# Mutating a nanobody against a nucleotidyl transferase domain

The target is a polymerase nucleotidyl transferase domain-containing protein from the PVC group.

Target sequence: MLENLPAPLLPHADALRQCLEAFDRVMPVQAVYLFGSYARGDARPDSDVDLCIVSEGAERQLEAAARLRHVMWDIWPRPSFTLVPIAPGRLAEKKSCGDHFFKTVLEEGIRLASKN

Starting nanobody, numbered sequentially along the chain: QVQLQESGGGLVQAGGSLRLSCTASGRTSGIIEMGWFRQAPGKEREFVATVDWSGGSTDYADSVKGRFTISRDNAKNTVYLQMNSLKPEDTAVYYCAALAFIRTGLGEEYDYWGQGTQVTVSS

Backbone model:
Amino acid sequence: MLENLPAPLLPHADALRQCLEAFDRVMPVQAVYLFGSYARGDARPDSDVDLCIVSEGAERQLEAAARLRHVMWDIWPRPSFTLVPIAPGRLAEKKSCGDHFFKTVLEEGIRLASKN
Amino acid sequence: QVQLQESGGGLVQAGGSLRLSCTASGRTSGIIEMGWFRQAPGKEREFVATVDWSGGSTDYADSVKGRFTISRDNAKNTVYLQMNSLKPEDTAVYYCAALAFIRTGLGEEYDYWGQGTQVTVSS
Repeated sequence: MLENLPAPLLPHADALRQCLEAFDRVMPVQAVYLFGSYARGDARPDSDVDLCIVSEGAERQLEAAARLRHVMWDIWPRPSFTLVPIAPGRLAEKKSCGDHFFKTVLEEGIRLASKN
Repeated sequence: QVQLQESGGGLVQAGGSLRLSCTASGRTSGIIEMGWFRQAPGKEREFVATVDWSGGSTDYADSVKGRFTISRDNAKNTVYLQMNSLKPEDTAVYYCAALAFIRTGLGEEYDYWGQGTQVTVSS
């Protein structure tokens, strides 16, 4: 279920929901964080929607990114997405070792979805 | 963007060892994960090994566990694949791959691939 969607993305809410549902069918989606220009509020109309997809199925991040891109192939119209999948344990490790990118995602990102 | 250059491939007899290297250049500060894939003639490209760039956690395909070791040297932007106890079935073109996020104001998908290096294991 989508929450906290910034106003510029409201016209794309149905496409985002469809994509998140498709992602969840191929790997369990524990959380989704919006980061980048839409999260900062400085996006242009043609900016990518930057999504960090937290999933236990994303242990192999390169393969996970490819799988997620594949399942949303037929979902359009939609904005371009940048997908950064990561497993929950890997995300915790990144946080504990001070990874600058994932620290920024967690501190500045907007949580669009989560499972309890 | 990110450029990846592999080295270390070659011909080796079964039971032997090789070490592959892959050096990243360009906008390397955004690297999240690096790894190795391989493609044998007539087969689909398959996952071999990966290492988390900042945290160092690794993962391996079942077919190579115990024989291959991935490691990284962050200071040199280099990932290594030590391949031991090589089998003819390991014959393939080995590709280095990186997942990186590079901000350009417009964002884009960031899976980068090297040109590949041939590994041939003779029986």

All structures and effects on binding described here are computed predictions, not measurements.

## Variant 1: F101R

Binder F101, in CDR3, lies against the target's F35, D50, T82 and F101. Replacing it with arginine greatly reduces predicted binding, and the starting design remains the parent. The variant cannot be placed reliably on the target. A charged side chain probably suits this partly aromatic patch poorly, despite the nearby acid.

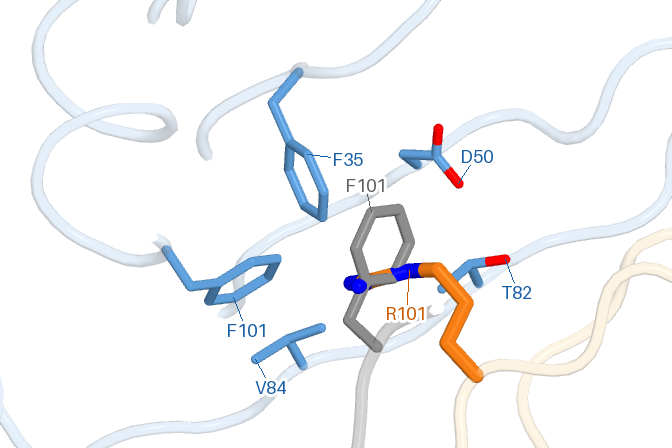
F101R near target F35, D50, T82 and F101, with the old side chain gray, the new one orange and target residues blue. Throughout, dashed lines are the polar contacts of just the one model drawn; the discussion ignores those that don't recur across predictions.

## Variant 2: L106Y

L106 in CDR3 only grazes target loop residues D46 and S47. With tyrosine here, predicted binding is essentially unchanged, and the mutation is not kept. The ring finds no lasting partner, suggesting a peripheral position.

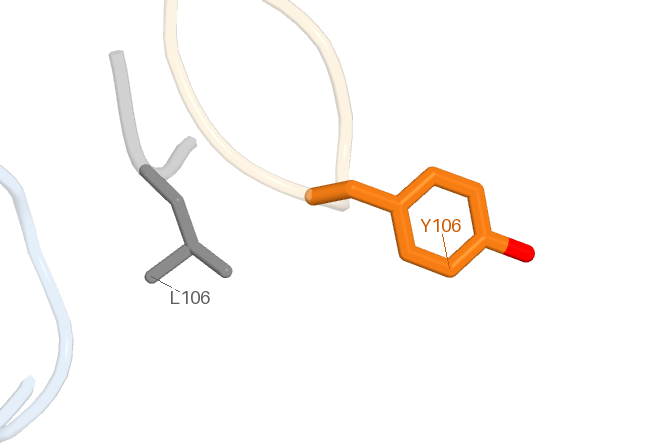
L106Y, with the old binder laid onto the new pose and no target residue close enough to draw.

## Variant 3: F101R and E109N

F101R again removes the ring beside target F35 and F101, while E109N replaces a CDR3 glutamate that has no consistent contact. Predicted binding is weaker, so the parent stays. The binding mode is uncertain, but F101R alone is damaging enough to account for the loss.

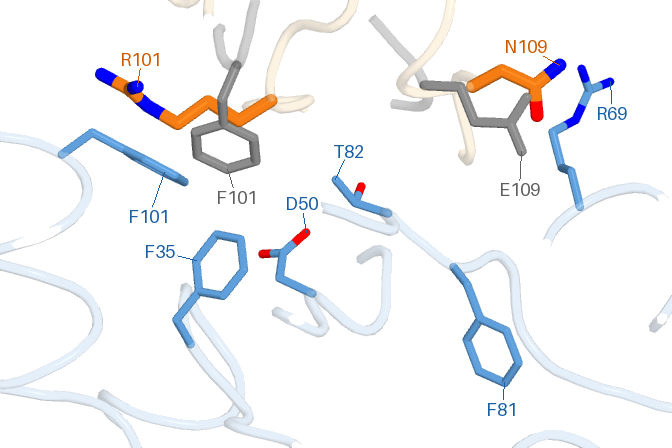
F101R and E109N with target F35, D50, R69, T82 and F101.

## Variant 4: E109L

The same unpartnered glutamate now becomes leucine. Predicted binding improves, and this variant becomes the parent.

L109 rests on V84 in a target strand, and covering that nonpolar side chain is the likely benefit. The rest of CDR3 adjusts: the G107 backbone hydrogen-bonds to target T82 and D111 reaches target L62, while binder F101 leaves D50 and Y110 leaves T82.

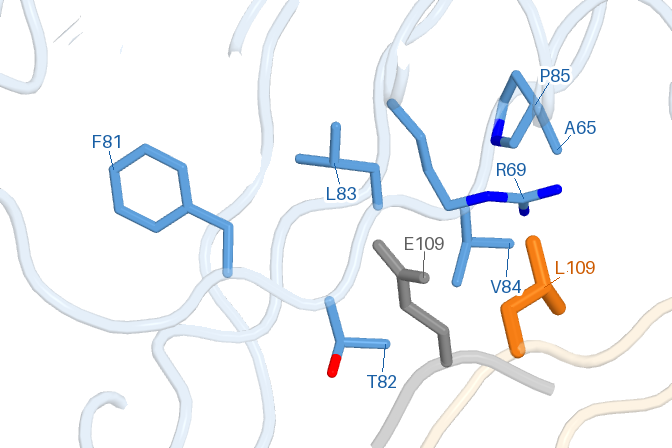
E109L with target A65, R69, T82, L83, V84 and P85.

## Variant 5: F101R

In the new parent, binder F101 touches target F35, T82, V84 and F101. Arginine makes predicted binding much weaker and is rejected. No dependable complex emerges, so L109 apparently cannot compensate for the missing ring.

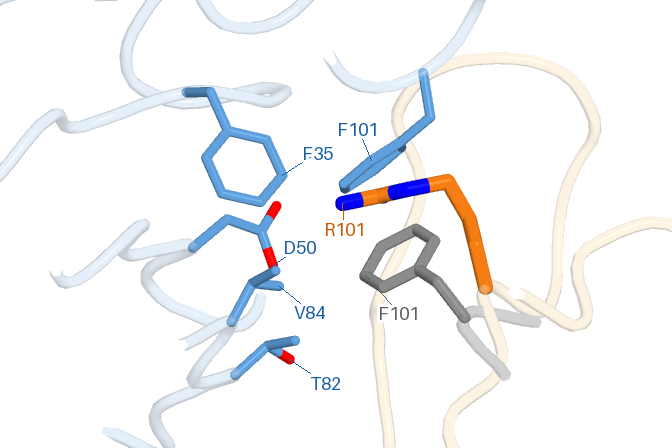
F101R beside target F35, D50, T82, V84 and F101.

## Variant 6: L109F

Phenylalanine replaces the leucine resting on target V84. Predicted binding is reduced, and leucine stays. The ring spreads over target T82, L83 and V84, but binder D111 loses its contact with L62. The extra bulk may displace the loop, costing more than the wider contact earns.

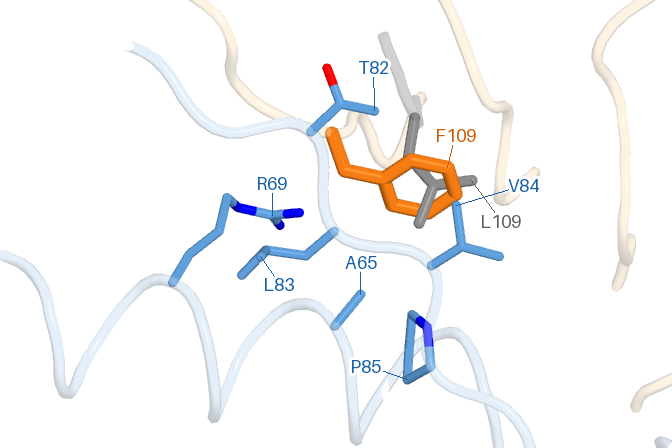
L109F with target T82, L83, V84 and P85.

## Variant 7: I32H and S57A

I32 in CDR1 touches target F102, and its backbone hydrogen-bonds to K94. S57 in CDR2 lies against target R90 and hydrogen-bonds to E93. Mutating both sharply reduces predicted binding, and the pair is discarded. The pose becomes unreliable. Polar histidine may fit badly against F102, but this variant cannot separate the two mutations.

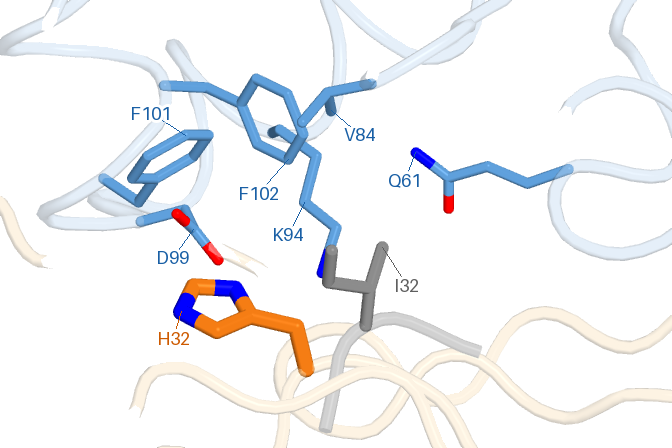
I32H near target K94, F101 and F102.

## Variant 8: S54T and G55A

Each mutation adds a methyl group to CDR2. S54 hydrogen-bonds to target K94 and D99, while G55 brushes E93 and C97. Predicted binding is stronger, and both pass into the new parent.

T54 keeps the hydrogen bonds and A55 remains a marginal contact. Binder D52 no longer sits close to the like-charged target E93. Less repulsion or a stiffer loop could explain the gain, which cannot be assigned to either mutation alone.

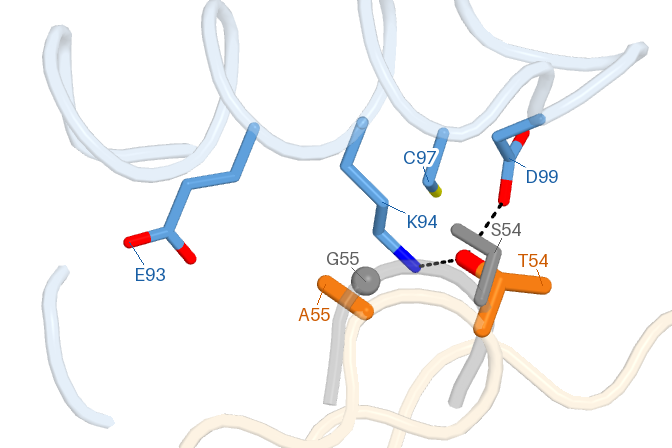
S54T and G55A with target E93, K94, C97 and D99.

## Variant 9: L99F and D111A

In CDR3, L99 sits against target Q61 and L62, while D111 touches L62 and forms a salt bridge with R69. The double mutation reduces predicted binding and is not kept.

F99 reaches further, to target A65 and P85, but binder E33 loses its hydrogen bond to the L62 backbone, and binder W113 loses touch with that residue. The salt bridge also disappears. Either crowding or the lost charge could be responsible.

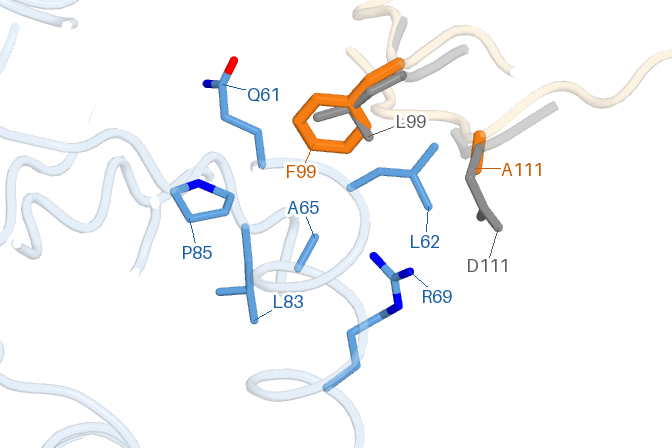
L99F and D111A with target Q61, L62, A65, R69 and P85.

## Variant 10: E108R

E108 in CDR3 lies near target D48, another negative charge. Reversing the binder's charge leaves predicted binding about the same, so the parent stands. R108 does form a salt bridge with D48, but water may screen this pair enough to make it worth little.

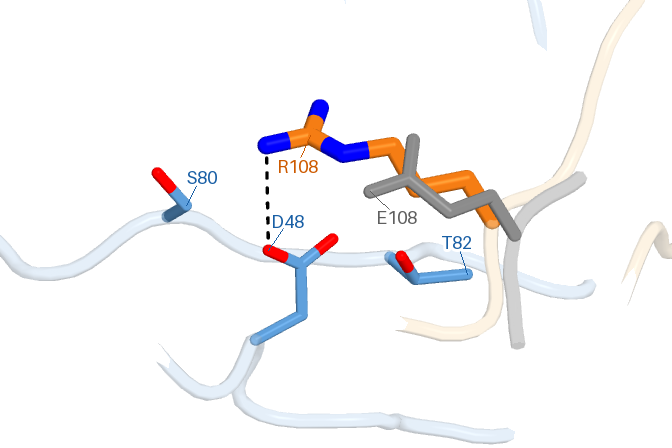
E108R with target D48, S80 and T82.

## Variant 11: D52S

D52 in CDR2 forms salt bridges with R90 and K94 on a target helix. Predicted binding is far weaker with serine, and aspartate is retained. The variant has no trustworthy pose. A short, neutral side chain presumably cannot satisfy this cluster of positive charge.

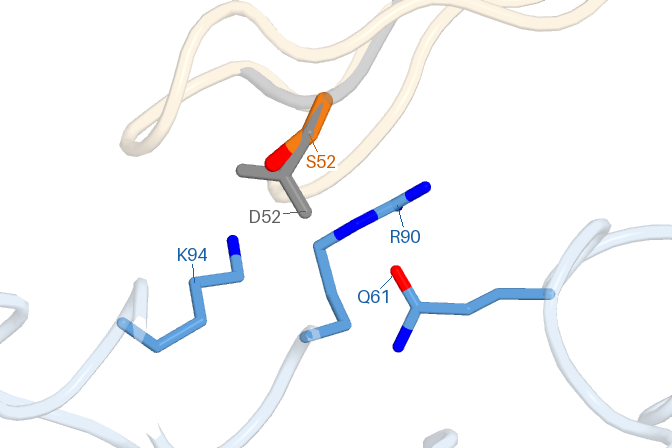
D52S near target Q61, R90 and K94, with the variant laid onto the earlier design's pose.

## Variant 12: L106P

Proline replaces L106, which in this parent just skims target D46. Predicted binding shows no real change, and the mutation is dropped. P106 makes only glancing contact with target D48 and D50. As with tyrosine, the identity of this side chain seems to matter little.

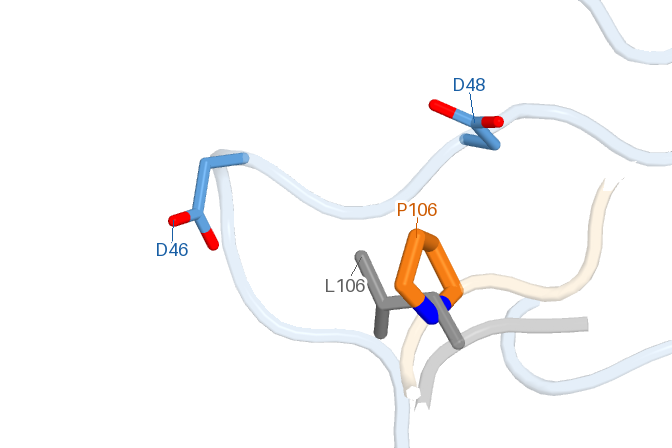
L106P beside target D46 and D48.

## Variant 13: D111A

D111, which touches target L62 and pairs with R69, is now mutated alone. Predicted binding holds level, and the parent is kept. Alanine still touches L62, so the salt bridge appears dispensable. This points to L99F as the likely cause of the loss in variant 9.

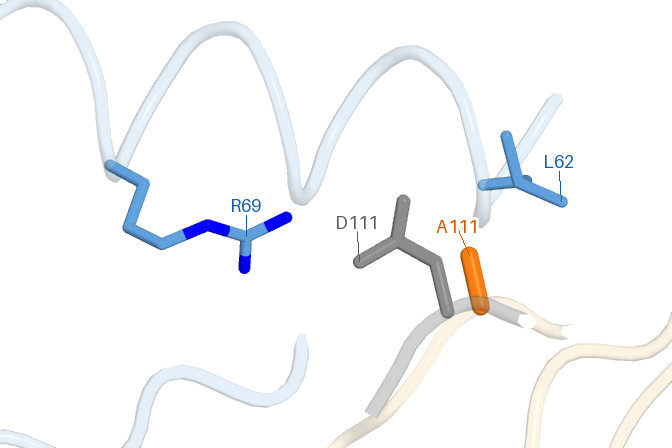
D111A with target L62 and R69.

## Variant 14: T54S and F101R

T54, hydrogen-bonded to target K94 and D99, reverts to serine, and arginine replaces the ring touching target F35, T82 and F101. Predicted binding is weaker, and neither mutation is kept.

S54 preserves the hydrogen bonds, whereas R101 retains only its contact with target F101. Earlier variants make arginine the likelier cause, though the reversion may contribute.

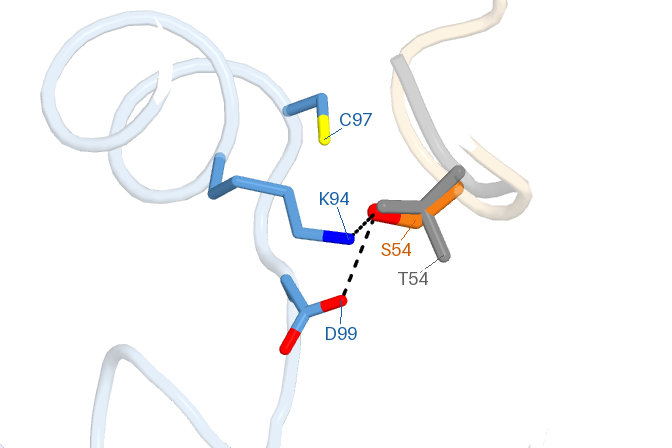
T54S with target K94, C97 and D99.

## Variant 15: L109N

Asparagine, similar in size but polar, replaces the leucine on target V84. This reduces predicted binding, so L109 remains.

N109 finds no stable partner. Binder Y110 returns to target T82, while binder D111 and W113 lose contact with L62. Taken with glutamate and phenylalanine, the result suggests that position 109 needs a nonpolar side chain of moderate size.

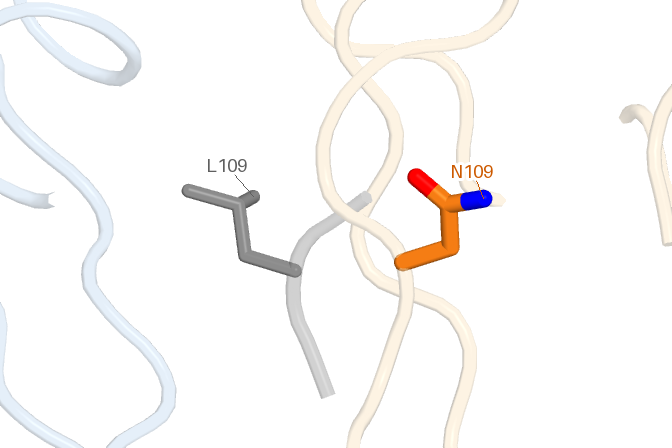
L109N, with the old binder laid onto the new pose and no target residue near enough to draw.

## Variant 16: S57A

S57A alone removes the hydroxyl that hydrogen-bonds to target E93. Predicted binding is about unchanged, and serine stays. Alanine leans against target R90 instead. The hydrogen bond seems optional, which implicates I32H in variant 7, although that variant had an earlier parent.

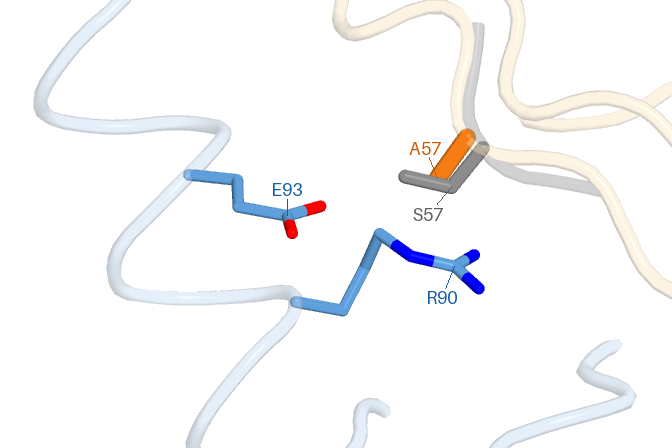
S57A with target R90 and E93.

## Variant 17: A97V

A97, at the base of CDR3, makes faint contact with target L62. Valine here greatly weakens predicted binding and is rejected.

V97 has no persistent target contact, and binder E33 loses its hydrogen bonds to the backbone of target Q61 and L62. The branched side chain may disturb the surface that receives the start of this helix.

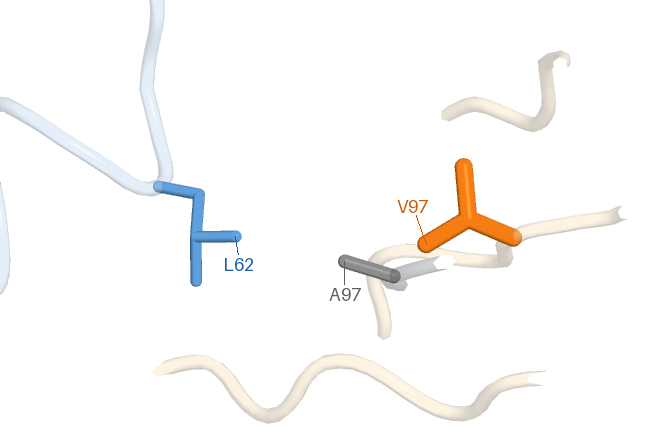
A97V beside target L62.

## Variant 18: G35T

Binder G35, at the end of CDR1, has no regular contact with the target. With threonine, predicted binding is improved, and the mutation is carried forward.

T35 makes no regular contact either. The I32 backbone bond to target K94, the E33 salt bridge with target R90 and the W113 contact with target L62 all disappear. The contacts do not explain the gain, which might arise within the nanobody's own fold.

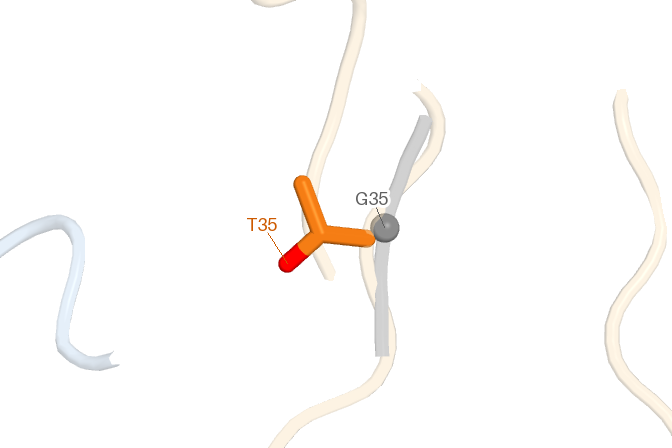
G35T, with no target residue close enough to draw.

## The final design

The best design is variant 18, which carries G35T, S54T, G55A and E109L. Its predicted binding is much stronger than that of the starting nanobody, and its interface is modelled with confidence.

Final sequence: QVQLQESGGGLVQAGGSLRLSCTASGRTSGIIEMTWFRQAPGKEREFVATVDWTAGSTDYADSVKGRFTISRDNAKNTVYLQMNSLKPEDTAVYYCAALAFIRTGLGELYDYWGQGTQVTVSS

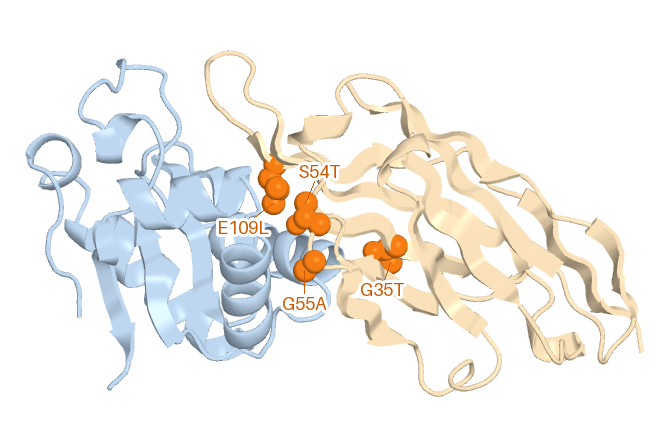
The final complex, with the target pale blue, the binder pale orange and side chains that differ from the start as orange spheres.

## What this target wants from a binder

The predictions favor nonpolar side chains over the target's F35, V84, F101 and F102. Binder position 101 does best with phenylalanine rather than arginine, and position 109 with leucine rather than a polar residue or a larger ring. Isoleucine is the safer choice at 32.

At the target's R90 and K94, they favor an acid at binder position 52. Beside it, T54 offers a hydroxyl to target K94 and D99, and is favored in combination with A55.

Around target Q61 and L62, the predictions favor leaving binder E33 able to hydrogen-bond to the backbone. That means keeping alanine at 97 and probably leucine at 99, avoiding added bulk at either. Threonine is preferred to glycine at binder position 35, for reasons that remain unclear.

Binder positions 57, 106, 108 and 111 tolerate the substitutions tried. An extra salt bridge or a broader contact does not by itself improve predicted binding.